# Fitting a nanobody to an Imm33-like domain

The site on this Imm33-like domain-containing protein from Bacteroidota poses a mixed chemical problem: aromatic and aliphatic side chains lie beside loops rich in acids and amides. A binder has to cover the nonpolar surface while compensating polar groups for the water they lose.

Target sequence: MCEKIGVKPDRPTPNSIIGLAIDSLGNGVIHGLRHPSEQNTNGWYIWSGDYSEYEDFFKPVCKEHLNEYIKIDLEKYLDLPAGYRFLIDGNQYEDVWFDESLLEI

Starting nanobody: EVQLVESGGGVVQPGRSLRLSCAASGFTLSVYRMSWVRQAPGKGLEWIGDITSSGYTYYNPSLKSLVTISRDDSTNTLYLQMNSLRAEDTAIYYCAKAKAPFPFKYDLWGKGTLVTVSS

Folding the sequences together gives this model.
């Protein structure tokens, strides 16, 4: 994905932490967005279907265990640097874009 | 005034245990996801773990067997219990209030308390 759109990849380490909305999975299209990395996290937040501002929506998950929750291979998207988003529906729909607001706190 | 104040840091011998406190004022601690984060000398920040408003805890896998996060709603205080302390646990320890829905973004930080593990 990074080569296709001409950006420098920022590959997450296997032990880095993702925000995953586990309870949302299976509820539609898969969304991802990447904030700047902080602490031992990689900045990724991933959910399916409707976004929620509920405080326990995203749960901390090690990147290496992500495939225990999502069977679709997301590796080509997870190399995208901070500021990128993706949307996939498992039915050939794929949208990848940059959102500069993600680089703000 | 809204603030977080950590306490309980100090010099401790390797292998000992230490309990840190984080007193919240100006807001009700238990309605928010609260986190402990540390920074060793010359290192970046490291997420230790957090506790949700409903009381569920999550921990950094590398620290999970060594730490316990708890909360006392009657005193509006967050705790970090650390066991079997090692020299590499020397750090400034912060408590922080998570910015929903993001577990790793914080809109309020404490000032930190220094823990030095030294013989």
């Amino acid at each position: 994905m990074c080569e296709k759109i001409g950006v420098k990849p920022d590959r997450p380490t296997p032990n880095s932490i993702i925000g995953l909305a586990i309870d949302s999975l299976g509820n539609g299209v898969i969304h991802g967005l990447r904030h700047p990395s902080e602490q031992n996290t990689n900045g990724w937040y991933i959910w399916s279907g409707d976004y929620s501002e509920y405080e326990d929506f995203f749960k901390p998950v090690c990147k290496e265990h992500l495939n225990e929750y999502i069977k679709i291979d997301l590796e080509k998207y997870l190399d995208l640097p901070a500021g990128y988003r993706f949307l996939i529906d498992g039915n050939q729909y794929e949208d990848v874009w940059f959102d500069e607001s993600l680089l703000e706190i | 005034e809204v603030q977080l104040v950590e306490s309980g840091g100090g010099v401790v011998q390797p292998g000992r245990s230490l309990r840190l406190s984080c007193a919240a004022s100006g807001f009700t601690l238990s309605v928010y996801r609260m986190s402990w984060v540390r920074q060793a000398p010359g290192k970046g920040l490291e997420w230790i773990g957090d506790i949700t408003s409903s009381g569920y805890t999550y921990y950094n896998p590398s620290l999970k067997s060594l730490v316990t996060i708890s909360r006392d709603d009657s005193t509006n205080t967050l705790y970090l219990q650390m066991n079997s302390l090692r020299a590499e646990d020397t750090a400034i320890y912060y408590c922080a209030k998570a910015k929903a829905p993001f577990p790793f973004k914080y809109d309020l930080w404490g000032k930190g308390t220094l823990v030095t593990v030294s013989s």

All structures and binding outcomes here are computational estimates, and none has been measured. Residues are numbered sequentially along each chain, not by an antibody scheme. Each step makes replacements in the parent, the best binder so far.

## 1. T52I

The T52I variant is predicted to bind more avidly than the starting design. The start has no reliable bound pose, whereas the variant rests I52, in CDR2, against target D56. Isoleucine plausibly offers more packing surface than threonine. This variant becomes the parent.

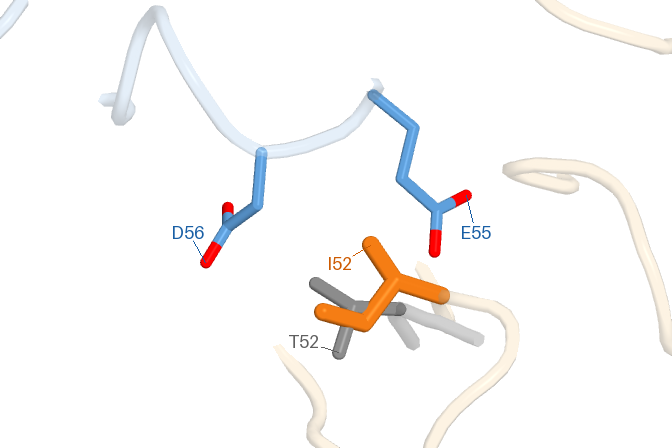
T52I beside target E55 and D56, with the old side chain gray, the new one orange and target residues blue. The close-ups each come from a single predicted structure, whose polar contacts are dashed; the text counts only contacts that most of the models share.

## 2. Y106D

For Y106D, the computed binding verdict is strongly unfavorable. In the parent, CDR3 residue Y106 hydrogen-bonds to target Q39; the variant cannot be placed confidently. Losing the ring or bringing negative charge toward an acidic site may matter more than that bond. Y106 stays.

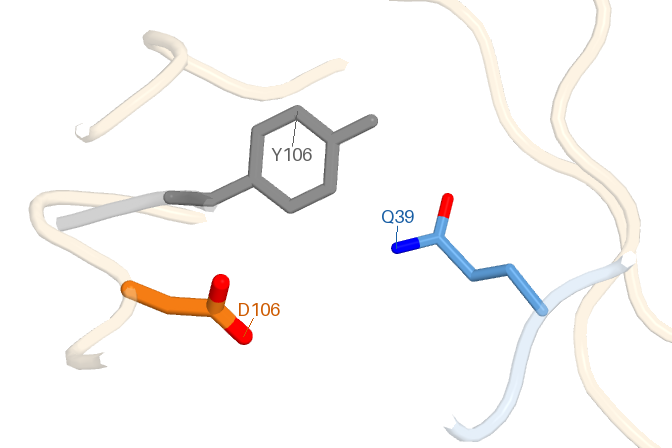
Y106D laid onto the parent's pose, with target Q39.

## 3. P103F

P103F is expected to leave the nanobody far less able to bind. P103, in CDR3, lies against target Y45 and F58, and its backbone hydrogen-bonds to that tyrosine. Phenylalanine yields no convincing pose, suggesting that this spot needs proline's compactness or rigidity. The parent stands.

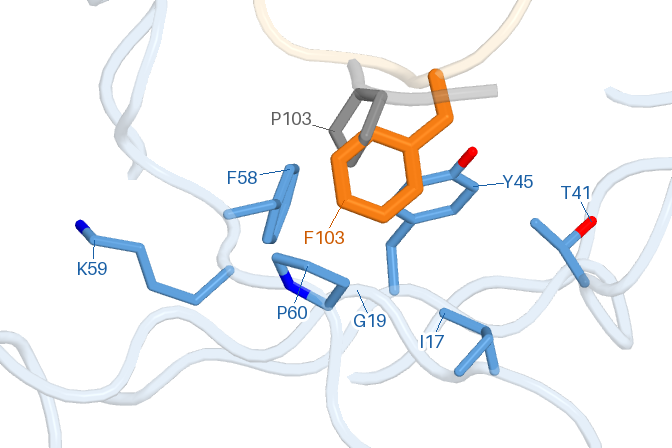
P103F among target residues including Y45, F58 and P60.

## 4. R33Y and F102L

Compared with the parent, the binder carrying R33Y and F102L shows a large loss of predicted affinity. R33, in CDR1, forms a salt bridge with target D56 and hydrogen-bonds to the target backbone at E55 and F58. F102, in CDR3, nestles against target Y45, Y51 and F58.

The variant has no dependable pose and is dropped. Removing a positive charge beside an acidic loop is a plausible cause, although this step alone cannot separate the replacements.

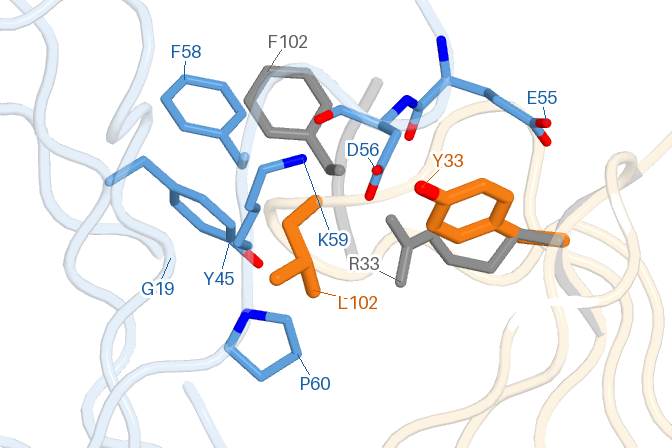
R33Y and F102L overlaid on the parent's pose, near target Y45, E55, D56 and F58.

## 5. A98P

After A98P, the binder is predicted to gain affinity over the parent. Neither residue at this CDR3 position keeps contact with the target, so proline may act by restricting the loop's shape.

Elsewhere, binder framework residue L45 trades packing against target Q39 for a backbone hydrogen bond to target E38. Binder F104 and Y106 lose their hydrogen bonds to Q39, so those bonds appear dispensable. A98P is carried forward.

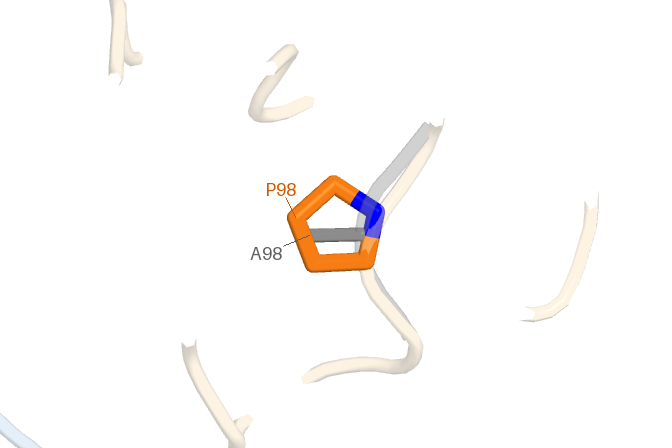
A98P, with no target residue close enough to draw.

## 6. I52F and F102I

The variant with I52F and F102I is expected to bind far less avidly than the parent. Binder I52 ordinarily meets target D56, and F102 meets target Y45, Y51 and F58, but no trustworthy pose remains. Excess bulk in CDR2, a poorly fitting branched side chain in CDR3, or both could be responsible. Neither replacement is kept.

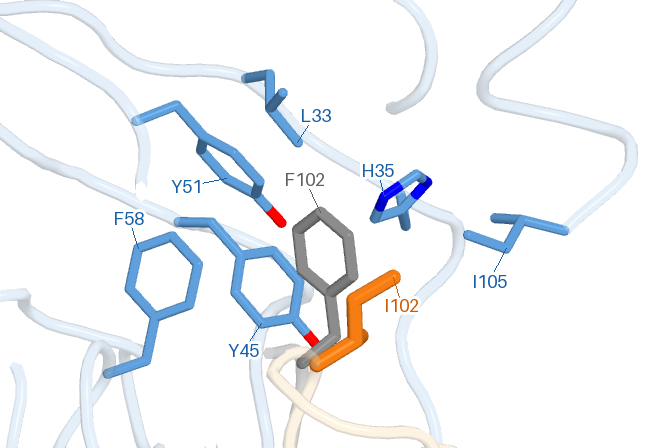
F102I among target residues including H35, Y45, Y51 and F58.

## 7. L29F and K105L

For L29F with K105L, the predicted binding verdict is favorable. Position 29, in CDR1, has no lasting target contact before or after. In CDR3, K105 lies against target H35 and Y45, while L105 touches only H35.

Binder R33 gains packing against target E55, and binder P101 against target F57. The binder's L45 shifts its backbone hydrogen bond from target E38 to the backbone of Q39. Meanwhile, binder A100 leaves target E55, and P103 loses its hydrogen bond to target Y45.

Leucine may be easier to bury than lysine, and phenylalanine may brace CDR1, but neither can be credited separately. Both enter the parent.

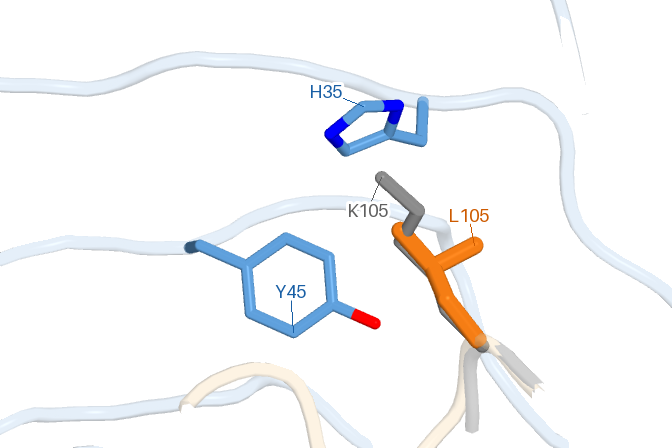
K105L beside target H35 and Y45.

## 8. Y32K and L105Y

Together, Y32K and L105Y are predicted to leave the nanobody much less able to bind. Position 32, in CDR1, only grazes target E55 either way. Binder Y105 contacts target I105 instead of H35, while binder I52 and P101 lose their packing against target E55 and F57, respectively. The larger ring may displace CDR3, though the lysine could also contribute. The parent is unchanged.

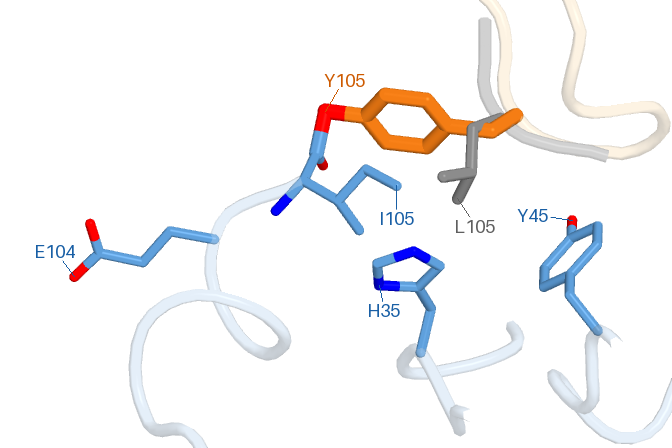
L105Y with target H35, Y45, E104 and I105.

## 9. F102H and F104W

Relative to the parent, the binder carrying F102H and F104W shows a steep loss of computed affinity. These CDR3 phenylalanines cover a broad patch: F102 touches target H35, Y45, Y51 and F58, and F104 touches target I17, T41, Y45 and P60. The variant finds no reliable pose and is set aside. Histidine may be too polar here, tryptophan too large, or both.

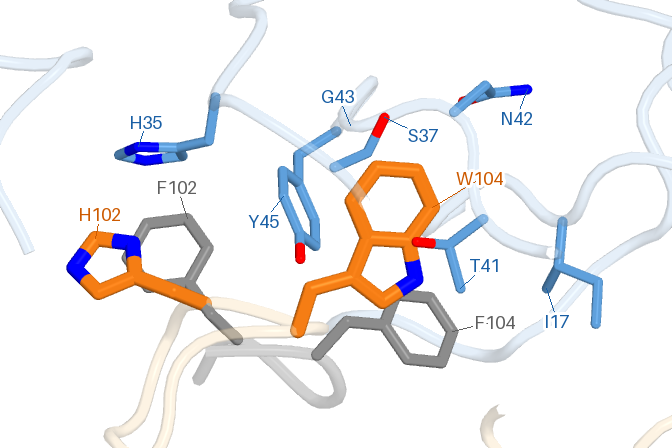
F102H and F104W laid onto the parent's pose, near target I17, H35, T41 and Y45.

## 10. Y58T

After Y58T, the binder is expected to show a large loss in affinity. Y58, in CDR2, hydrogen-bonds to target D56 and lies against both D56 and P60. Threonine keeps only the P60 contact, presumably because it is too short to reach the acid. New hydrogen bonds from binder R33 and F104 do not appear to compensate, and Y58 stays.

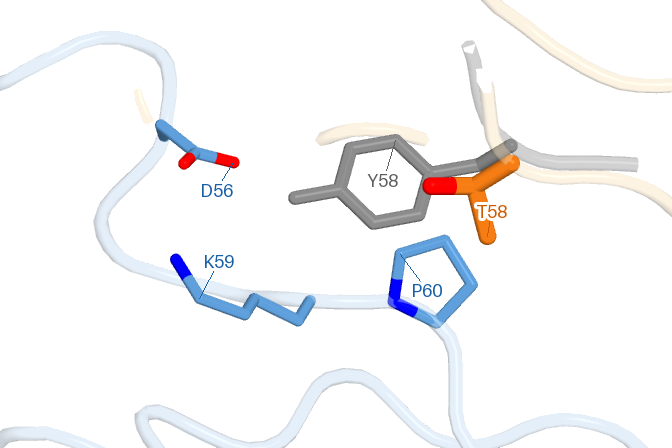
Y58T with target D56, K59 and P60.

## 11. F102L

The F102L variant is predicted to bind about as well as the parent. Leucine keeps contact with target Y45 and F58 but gives up H35 and Y51, and binder P101 loses target F57. Hydrophobic packing therefore seems sufficient without an aromatic ring. This points toward R33Y as the larger problem in step 4, although that parent differs. F102 is retained.

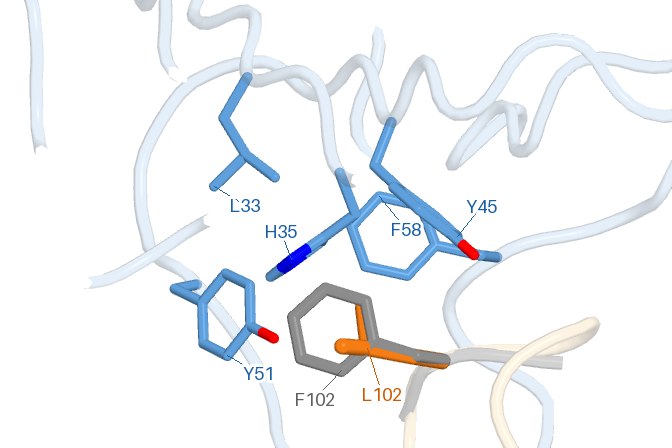
F102L among target L33, H35, Y45, Y51 and F58.

## 12. Y58D

For Y58D, the modelled binding verdict is unfavorable. Like threonine, aspartate keeps target P60 and loses D56, again suggesting that tyrosine's reach matters. Despite bringing like charges near each other, it costs less than threonine. Binder L45 now bonds to the target backbone at E38 and N40 instead of Q39, but the contacts do not clearly explain the difference. The parent stands.

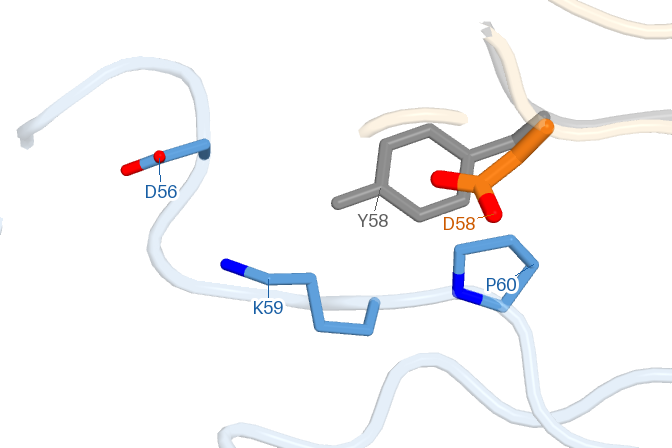
Y58D with target D56, K59 and P60.

## 13. V31T and Y58Q

V31T with Y58Q is expected to leave the nanobody far less able to bind. V31, in CDR1, merely brushes target E55, whereas binder Y58 spans target D56 and P60. The variant lacks a credible pose and is dropped. Loss of the tyrosine would fit steps 10 and 12, but an effect of V31T cannot be excluded.

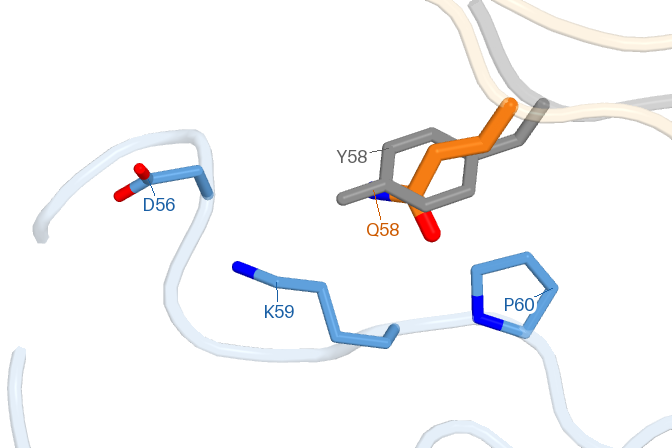
Y58Q with target D56, K59 and P60.

## 14. P101Y

Compared with the parent, the binder carrying P101Y shows a large drop in predicted affinity. P101, in CDR3, fits against target Y51, S52, E53, F57 and F58; tyrosine retains only E53. Binder R33 also loses its salt bridge to target D56 and its backbone hydrogen bond to E55. The small, rigid proline probably lets this whole region seat closely, and it stays.

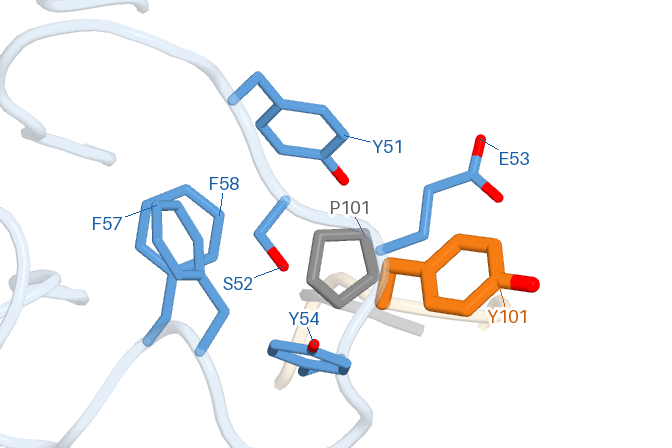
P101Y beside target residues including Y51, E53, F57 and F58.

## 15. K99R

After K99R, the binder is predicted to match the parent in affinity. K99, in CDR3, skims target I105, and arginine adds only a glancing contact with target H35. Preserving charge at a peripheral position plausibly changes little. K99 remains.

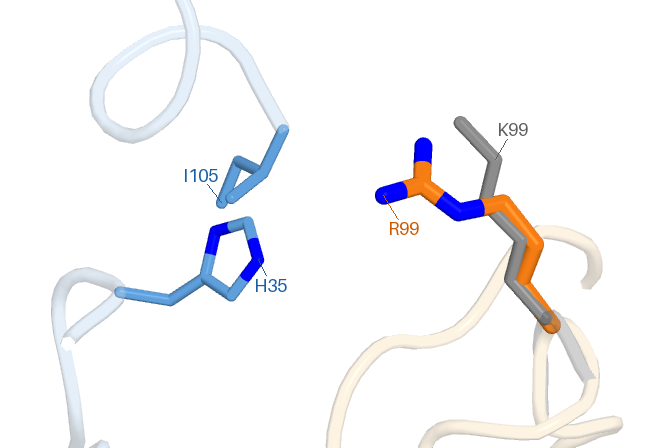
K99R near target H35 and I105.

## 16. Y32K and R33K

The variant with Y32K and R33K is expected to bind far less avidly than the parent. Binder Y32 hardly reaches target E55, but R33 packs against and hydrogen-bonds to E55 while pairing with D56. The variant cannot be placed reliably and is not kept. Lysine may be unable to reproduce arginine's hydrogen bonding, but Y32K also features in the loss at step 8, so the cause is unresolved.

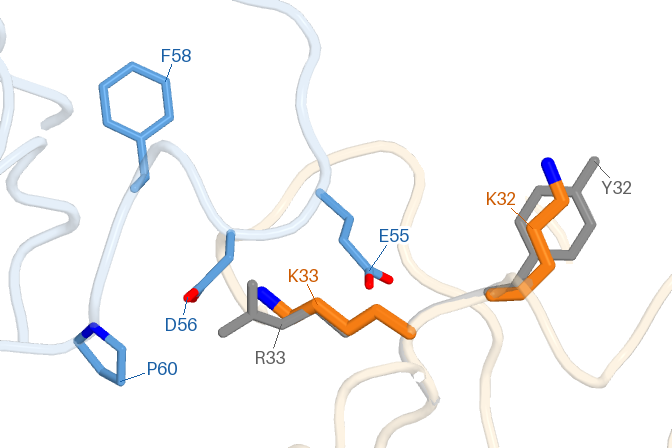
Y32K and R33K overlaid on the parent's pose, with target E55, D56, F58 and P60.

## The resulting design and what the target wants

The best design is that of step 7, carrying L29F, T52I, A98P and K105L. Its predicted binding is far better than the start's, with moderate confidence in the modelled interface.

Final sequence: EVQLVESGGGVVQPGRSLRLSCAASGFTFSVYRMSWVRQAPGKGLEWIGDIISSGYTYYNPSLKSLVTISRDDSTNTLYLQMNSLRAEDTAIYYCAKPKAPFPFLYDLWGKGTLVTVSS

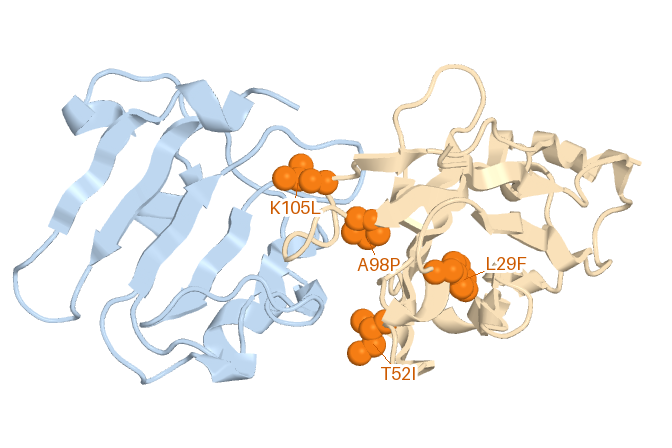
The whole final complex, with the target pale blue, the binder pale orange and side chains that differ from the start as orange spheres.

The predictions favor a hydrophobic CDR3 across the target's aromatic patch around Y45, Y51 and F58. On the binder, that means compact prolines at 101 and 103, phenylalanine or leucine at 102, and F104 and L105 alongside, though these last two are varied only in pairs of replacements. Proline at 98 appears to help indirectly.

At target E55 and D56, the favored binder has R33 for the salt bridge, I52 for packing, and Y58 to reach both D56 and P60. Binder S53 hydrogen-bonds to target E55, and framework residues L45, E46 and W47 meet the target's E38 to N40 loop, but their alternatives are untested.

The predictions argue against large aromatics at binder positions 101 and 103, shorter side chains at 58 and aspartate at 106, and they suggest caution in replacing R33.